How does a binder grip a surface made mostly of β-strands, where small hydrophobic patches lie among long, charged side chains? The bacterial small ribosomal subunit protein uS17 poses this problem, offering backbone hydrogen-bonding groups, nonpolar carbon and several lysines and arginines close together.

The target sequence is: MSERGFNRTIKGVVVSNKMDKTIVIRAERLVKHPVFHKYTRKHVKYMVHDEKNECKVGDTVIVMESRPLSRLKRWRMLRIVAKAE

The starting binder, a nanobody, is: QVQLVESGGGLVQPGGSLRLSCAASGFTSPIELMAWFRQAPGKEREGVSWLYPSDDYTTYVDSVKDRFTISRHNANNTVYLQMNMLKPEDTAIYYCAAIPESRLRLGVVVDWYWGQGTQVTVSS

Predicted complex (target, then binder):
């Protein structure tokens, strides 16, 4: 386990808020194809903990990496930086 | 070269206070997000407090809320952490961290710039 742990940050857009204390945001990452061993750019979604249920679809948020809160939830909401129009 | 330098750590009794300082230099774009993290013995590093220089918005983890105050000096990229009512569980290495505006792009996972850390020990 890295000394710097789980501290990375994403600025992303909320694409779902249908679950209690959970939002989904969209981000990008390079993904190595396991067979062809080349990198492609993909949109990926992250499940994010929103303790106060304050995010809405379309909000721009900053989220921070954390220890897994569940099997799929490894991020937590830090701040809404722009609200949906 | 980007550099973050912490100071102000030390040994203090329970109930006491300390003020940490972090001087940031070498950034070529404005700092968008500043933070203090801490790592206690045998534990993972955790965020403690965050500050957004553009509007001085601040946030804290619940365990330090109302005891710690993050602030900054207006013109010189120095961030402070005023720690009051210190408890033994606050014992940790405290790290200053920052993300410049140019690094925090929409949709991209980014890492912080880190200082070397300063030790805070709360013990009777």
């Amino acid at each position: 386990m890295s000394e710097r742990g789980f501290n990375r940050t994403i600025k992303g857009v909320v694409v779902s808020n249908k679950m209690d204390k959970t939002i989904v945001i969209r981000a990008e990452r390079l993904v190595k194809h396991p067979v062809f061993h080349k990198y492609t750019r993909k949109h990926v979604k992250y499940m994010v903990h929103d303790e106060k249920n304050e995010c809405k679809v379309g909000d721009t948020v900053i989220v921070m990496e954390s220890r897994p809160l569940s099997r799929l939830k490894r991020w937590r909401m830090l701040r809404i930086v722009a609200k949906a129009e | 070269q980007v550099q973050l330098v912490e100071s102000g750590g030390g040994l203090v009794q329970p109930g006491g206070s300390l003020r940490l300082s972090c001087a940031a230099s070498g950034f070529t774009s404005p700092i968008e997000l500043m933070a203090w993290f801490r790592q206690a013995p045998g534990k993972e590093r955790e965020g403690v407090s965050w500050l957004y220089p553009s509007d001085d918005y601040t946030t804290y983890v619940d365990s330090v809320k109302d005891r710690f105050t993050i602030s900054r000096h207006n013109a010189n990229n120095t961030v402070y952490l005023q720690m009051n009512m210190l408890k033994p569980e606050d014992t940790a290495i405290y790290y200053c961290a920052a993300i410049p505006e140019s690094r925090l792009r929409l949709g991209v996972v980014v890492d912080w710039y880190w200082g070397q850390g300063t030790q805070v020990t709360v013990s009777s």

None of these binders has been made or tested, so all structures and binding effects are computed predictions. Numbering runs sequentially along each chain and follows no antibody scheme. Mutations are always in the binder, and each trial is compared with the current lead, initially the starting nanobody.

In the binder's CDR3 loop, L104 rests against target K11 and I62, while G107 makes backbone-to-backbone hydrogen bonds with target K11 and E28. Are L104W and G107H together predicted to strengthen or weaken binding?

Neither; predicted binding stays about the same, and the current lead stands. The binder shifts, with W104 adding target T9 and I10 to its contacts, while H107 loses the backbone bonds and only grazes target R29. Broader packing may offset the lost bonds.

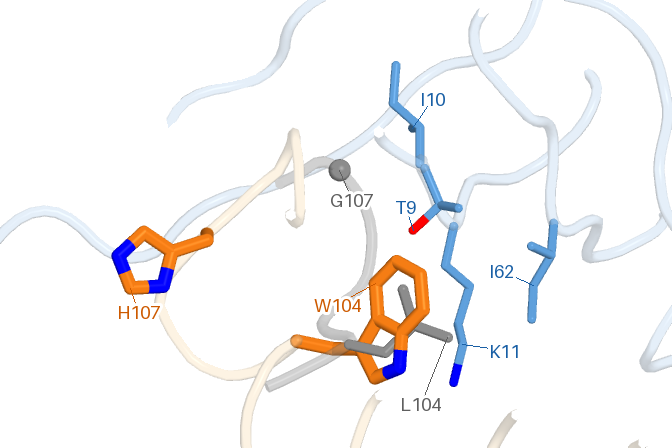
L104W and G107H near target T9, I10, K11 and I62, with the old binder laid onto the new pose, old side chains gray, new ones orange and target residues blue. In every panel, a dashed line is a polar contact in that particular model; the discussion ignores those that don't recur across predictions.

Binder Y52, in CDR2, lies against target I62 and R79. L104 touches target K11 and I62, and L106 covers target K11, G12 and V13. What is the call on Y52F, L104G and L106K: keep, cut or indifferent?

Cut; predicted binding worsens. F52 retains both contacts, but G104 has no steady partner and K106 merely brushes the target. Losing two leucines from the area around target K11 is the likely cost, though their shares cannot be separated.

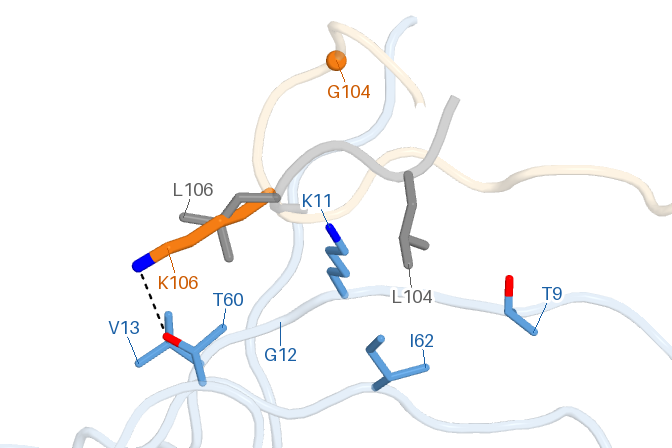
L106K and L104G with target T9, K11, G12, V13, T60 and I62.

Binder R105 skims target K11, V109 nestles among target R8, I10 and Y46, and V110 packs against target T9 and pairs with its backbone. Do R105Y, V109F and V110K damage the interface?

Yes, binding likely suffers badly, and they are dropped. No reliable binding arrangement emerges, so there are no new contacts to read. Phenylalanine may be too bulky at 109, or lysine unwelcome near target R8.

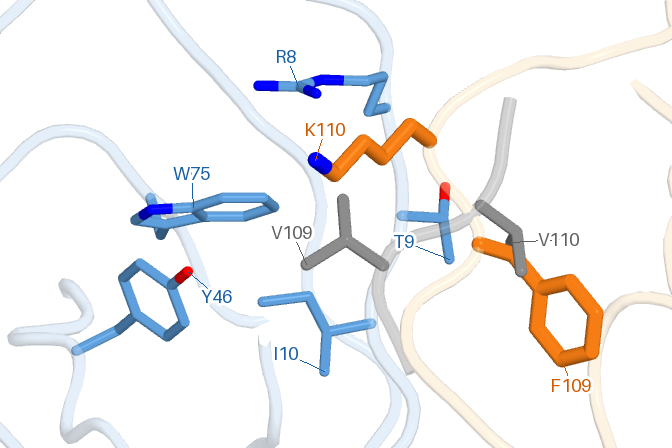
V109F and V110K laid onto the earlier pose, with target R8, T9, I10, Y46 and W75.

In CDR2, W50 covers target M64 and L78, and Y57 leans on target R79. G107 holds the backbone of target K11 and E28. How would binding shift if the binder took on W50M, Y57R and G107D?

It would likely weaken sharply, so the current lead stays. The complex cannot be modelled with confidence. Arginine would face target R79 and aspartate would sit near target E28, making like-charge repulsion plausible, and the loss of the large ring at 50 could also matter.

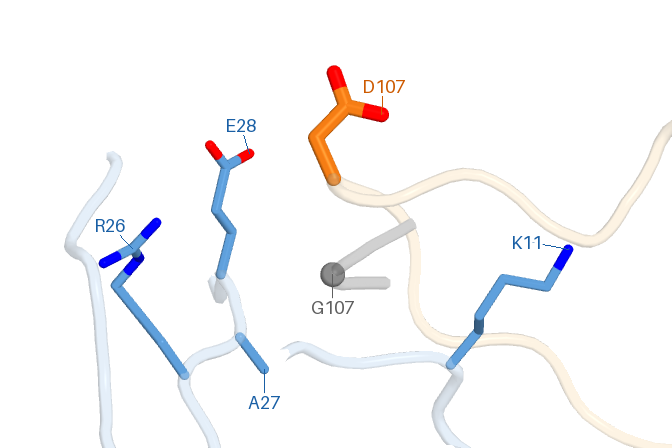
G107D laid onto the earlier pose, with target K11, R26, A27 and E28.

Binder G107 bonds to the backbone of target K11 and E28, and V109 fills the space by target R8, I10 and Y46. Is binding preserved with G107A and V109E?

No, it is predicted to fall steeply, and both are discarded. The binder finds no convincing placement. Glutamate would put a charge against largely nonpolar neighbours, while alanine could restrict a backbone shape that glycine allows.

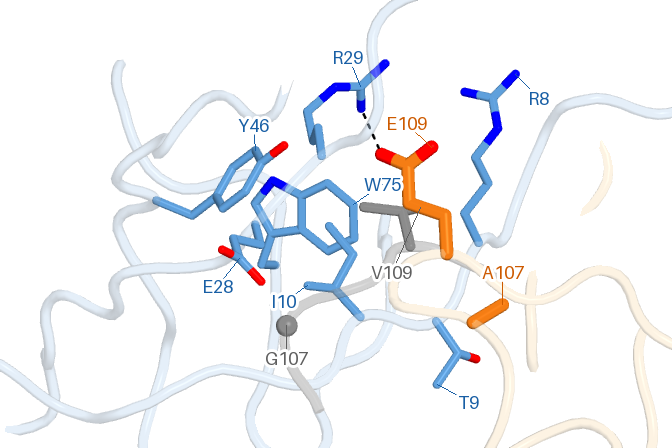
V109E and G107A with target R8, T9, I10, E28, R29, Y46 and W75.

Binder V110 meets target T9 through both packing and backbone hydrogen bonding. Is V110T predicted to strengthen or weaken binding?

Neither; predicted binding is about level, and the mutation is not adopted here. T110 gives up the packing but keeps the backbone bond. Threonine is β-branched like valine and suits an extended strand, so backbone pairing appears to be this position's main job.

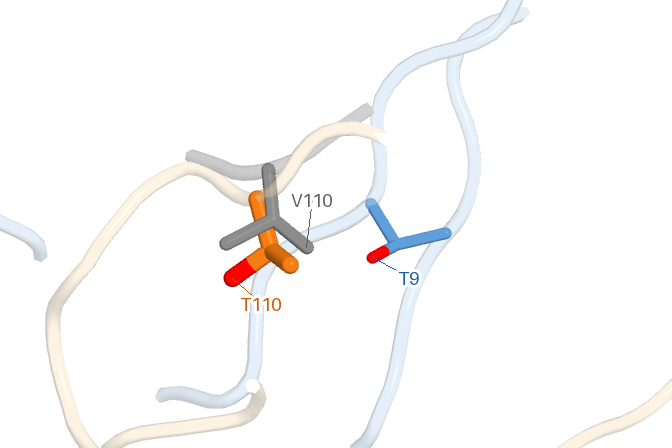
V110T beside target T9.

The ring of binder Y57 lies against target R79. Is Y57F one to keep, to cut or to shrug at?

A shrug; predicted binding is flat, and tyrosine stays. F57 still meets target R79, although binder D111 loses touch with target R8. The hydroxyl seems to add little.

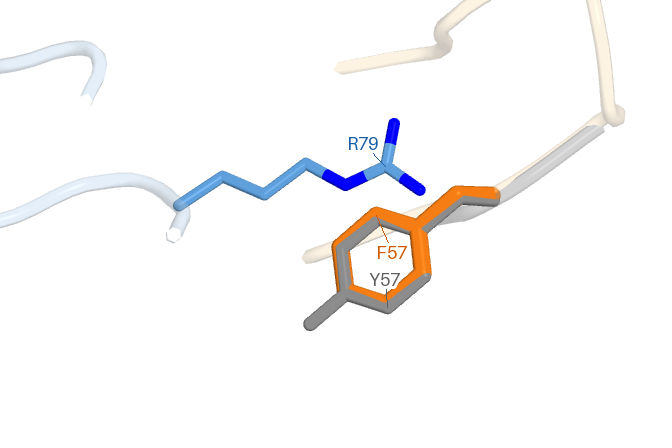
Y57F beside target R79.

Within CDR3, L104 contacts target K11 and I62, G107 pairs with target K11 and E28, and D111 rests on target R8. Do L104V, G107S and D111Y harm the interface?

Yes, binding is expected to suffer greatly, and none is carried forward. Without a dependable model of the complex, the cause is uncertain. The set shortens a hydrophobic side chain, replaces a flexible glycine and removes an acid beside an arginine, and any of these could contribute.

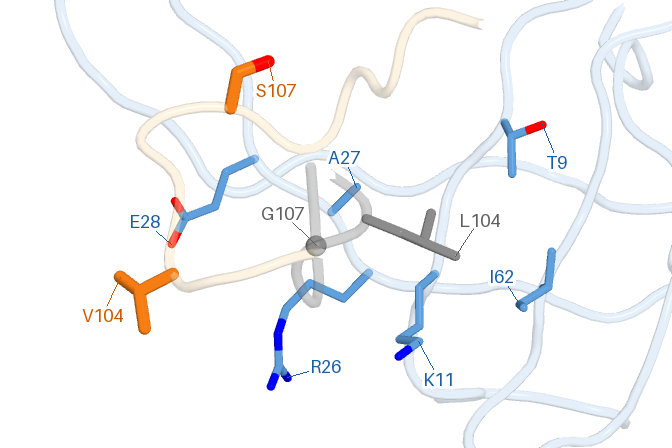
G107S and L104V laid onto the earlier pose, with target T9, K11, R26, A27, E28 and I62.

Binder Y52 spans target I62 and R79. How would binding respond to Y52Q?

It would probably not shift, so the current lead remains. Q52 leaves target I62 but packs against and hydrogen-bonds to target R79. Meanwhile, binder L33 picks up target I62, and binder T59 reaches target L78. A ring seems dispensable at 52, perhaps because neighbours compensate.

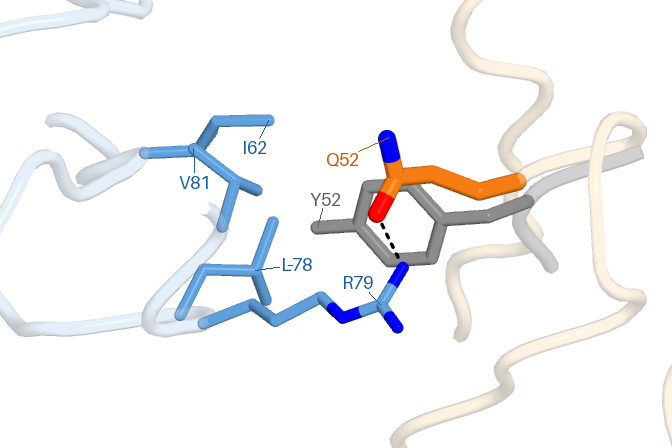
Y52Q with target I62, L78, R79 and V81.

Binder W112 hydrogen-bonds to target T9 and to the backbone of target N7, while V110 pairs with and packs against target T9. Is binding preserved with V110T and W112Y?

Preserved and improved, according to the prediction, and this variant becomes the current lead. T110 keeps its backbone bond, and Y112 packs against target N7 while bonding to target T9. Binder F37 loses contact with target M64. Since V110T alone is neutral, the gain probably comes from the smaller ring fitting better at 112, though the two may cooperate.

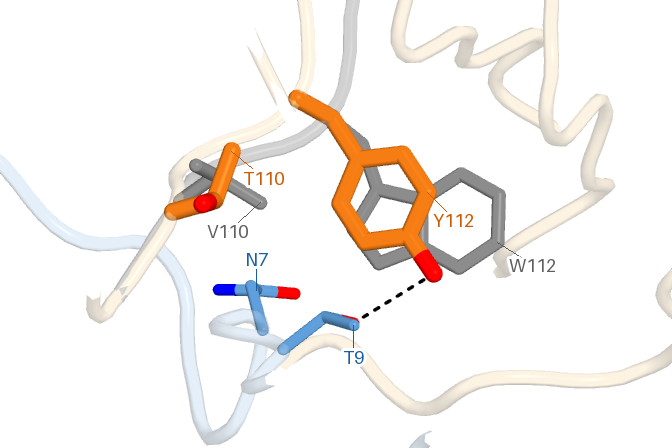
W112Y and V110T with target N7 and T9.

Binder Y52 touches target I62 and R79, and V109 sits among target R8, I10 and Y46. Are Y52L and V109I predicted to strengthen or weaken binding?

Neither; computed binding hardly changes, and the pair is set aside. I109 keeps all three partners, L52 retains only target R79, and binder Y112 loses its bond to target T9. The space at 109 apparently accepts a slightly larger branched hydrophobe.

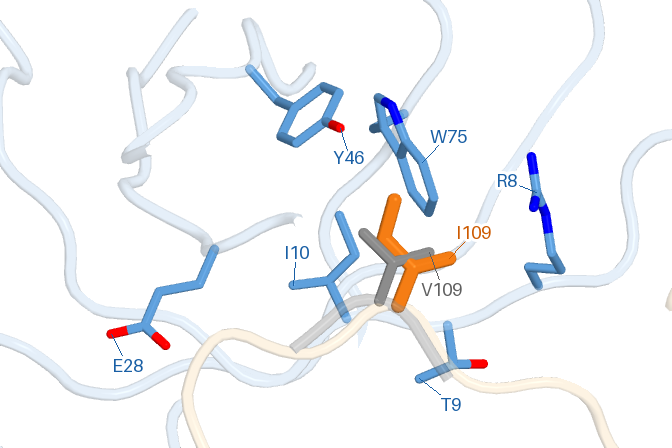
V109I with target R8, T9, I10, E28, Y46 and W75.

Binder Y57 has one partner, target R79. What is the call on Y57W: keep, cut or indifferent?

Keep; predicted binding improves, and W57 joins the current lead. The indole covers target L78 as well as R79. Elsewhere, binder E44 gains a salt bridge to target R67, binder Y52 moves from target I62 to V81, and binder Y112 trades its bond to target T9 for packing. Because phenylalanine makes no difference at 57, the wider ring surface is the likely advantage.

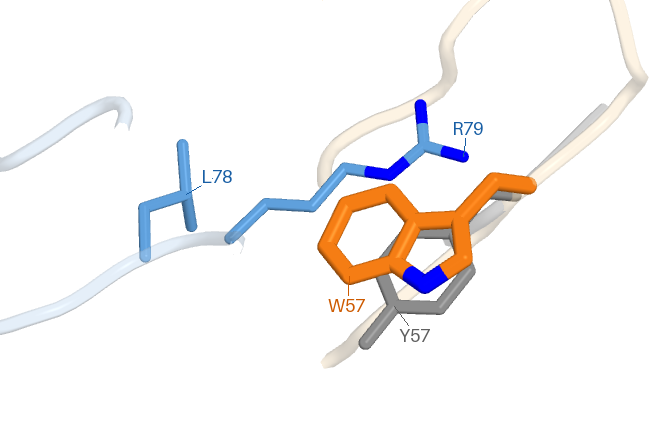
Y57W with target L78 and R79.

Binder Y52 now lies on target R79 and V81, L104 on target K11 and I62, and G107 along the backbone of target K11 and E28. Do Y52L, L104F and G107N damage the interface?

No, they likely benefit binding, and all three enter the current lead. L52 contacts target I62 and R79. F104 spreads across target T9, I10, K11 and I62, and its backbone bonds to K11. N107 preserves both backbone pairings and adds a bond to the backbone of target V13, while binder D111 gains a salt bridge with target R8. Broader packing with the pairing intact may explain the gain, but no single mutation can be credited.

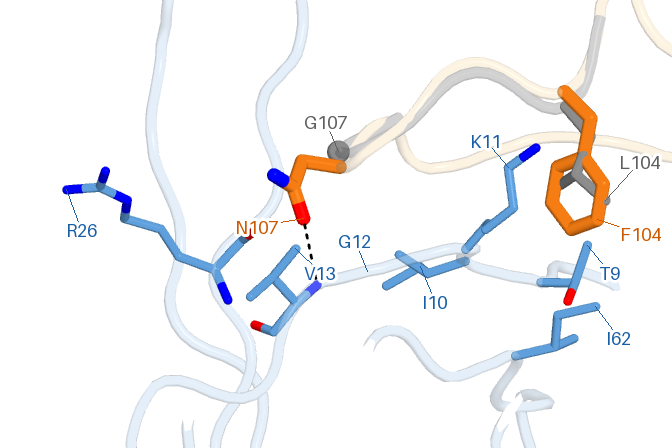
G107N and L104F with target T9, I10, K11, G12, V13, R26 and I62.

Binder L106 lies across target K11, G12 and V13. How would binding shift with L106D?

It would likely weaken, so leucine is retained. D106 leaves that patch and barely reaches target R29, and binder L52 loses target I62. Although a lysine is nearby, the patch seems to need nonpolar cover, which also fits the earlier setback involving L106K.

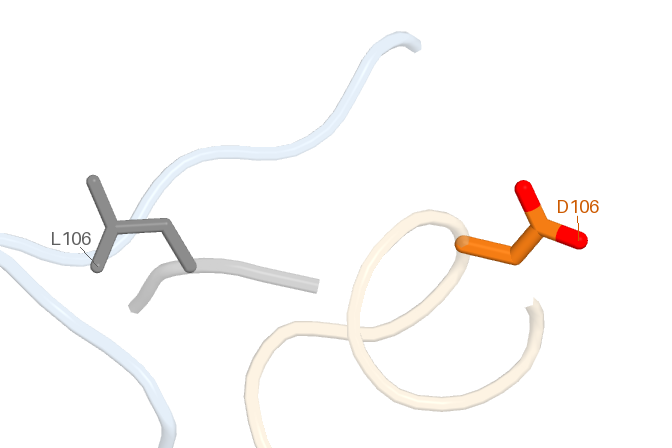
L106D, with the old binder laid onto the new pose and no target residue close enough to be drawn.

Binder F104 covers target T9, I10, K11 and I62, N107 bonds to the backbone of target K11, V13 and E28, and V108 rests on target E28. Does binding survive F104V, N107S and V108P?

No, it is predicted to drop heavily, and the current lead is unchanged. No trustworthy complex is found. Valine offers less surface, serine lacks the amide, and proline constrains the backbone, so several causes are possible.

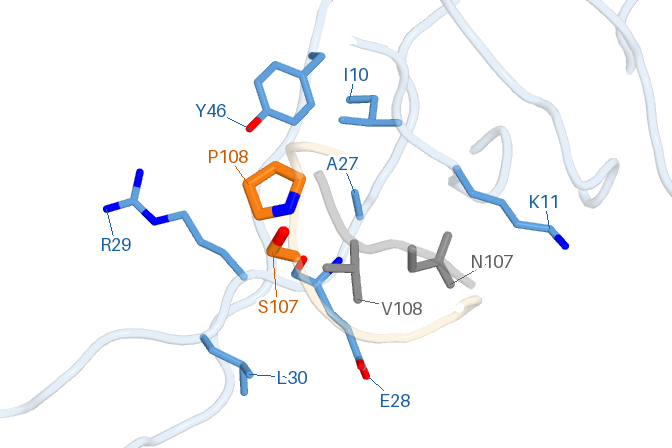
V108P and N107S with target I10, K11, A27, E28, R29, L30 and Y46.

Binder N107 links the backbones of target K11, V13 and E28. Is N107A alone predicted to strengthen or weaken binding?

It is predicted to weaken it greatly, so asparagine stays. A107 loses all those bonds and only brushes target R29, while binder F104 slips off target T9. Glycine and asparagine readily adopt backbone angles that alanine disfavours, which may be why both support the pairing. The earlier histidine variant also loses these bonds, but may be cushioned by its W104.

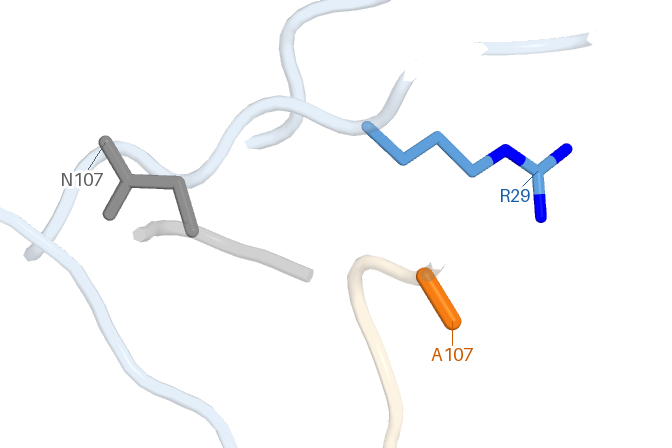
N107A with target R29, the old binder laid onto the new pose.

Binder L52 packs against target I62 and R79, and V108 against target E28. Should L52I and V108G be kept, cut or treated with indifference?

Cut; predicted binding is much worse. I52 holds only target R79. G108 takes up backbone pairing with target K11 and E28, the role of position 107 in the current lead, and binder F104 loses target I10 and its bond to K11. The loop may have slipped out of register, although L52I could share the blame.

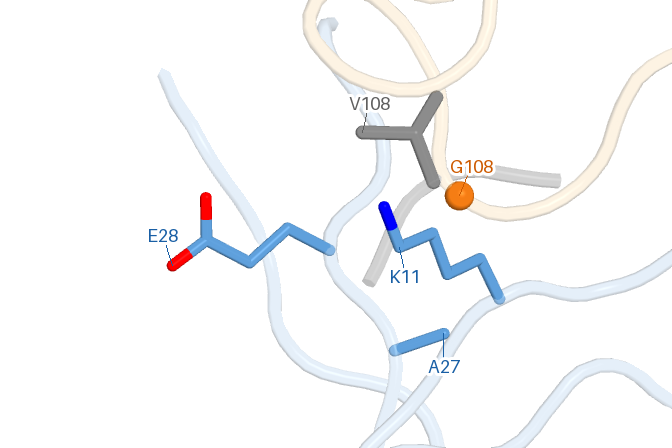
V108G with target K11, A27 and E28.

The best design overall carries Y52L, Y57W, L104F, G107N, V110T and W112Y. Its interface is modelled with confidence, and it is predicted to bind far better than the starting nanobody.

Its sequence is: QVQLVESGGGLVQPGGSLRLSCAASGFTSPIELMAWFRQAPGKEREGVSWLLPSDDWTTYVDSVKDRFTISRHNANNTVYLQMNMLKPEDTAIYYCAAIPESRFRLNVVTDYYWGQGTQVTVSS

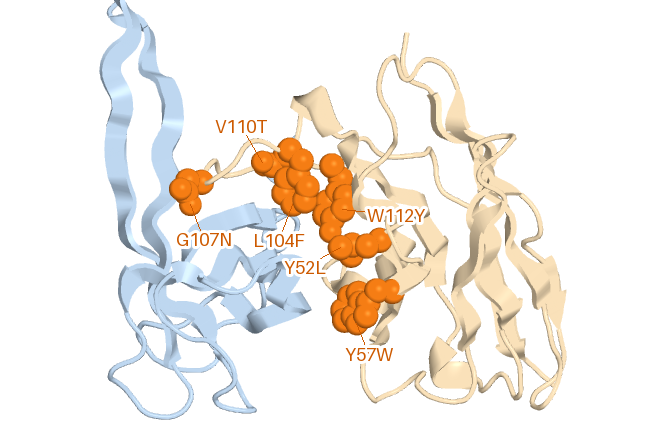
The whole final complex, with the target pale blue, the binder pale orange and side chains that differ from the start as orange spheres.

The predictions favor a binder whose CDR3 pairs with the target's backbone, through asparagine or glycine at 107 against target K11 and E28, and threonine or valine at 110 against target T9. Around these bonds, the preferred design has phenylalanine at 104, leucine at 106, valine at 108, a branched hydrophobe at 109 and tyrosine at 112. In CDR2, a broad ring at 57 is favored over target L78 and R79, alongside W50 on target M64 and L78, while 52 tolerates several side chains. Binder acids E32, E46, D55 and D111 meet target K11, R67, R79 and R8 respectively, though none is tested alone.

The clearest things to avoid, by these predictions, are alanine at 107 and aspartate at 106. Shrinking 104, putting glycine or proline at 108, and placing a ring or charge at 109 also look unfavorable, but that evidence comes only from combined mutations.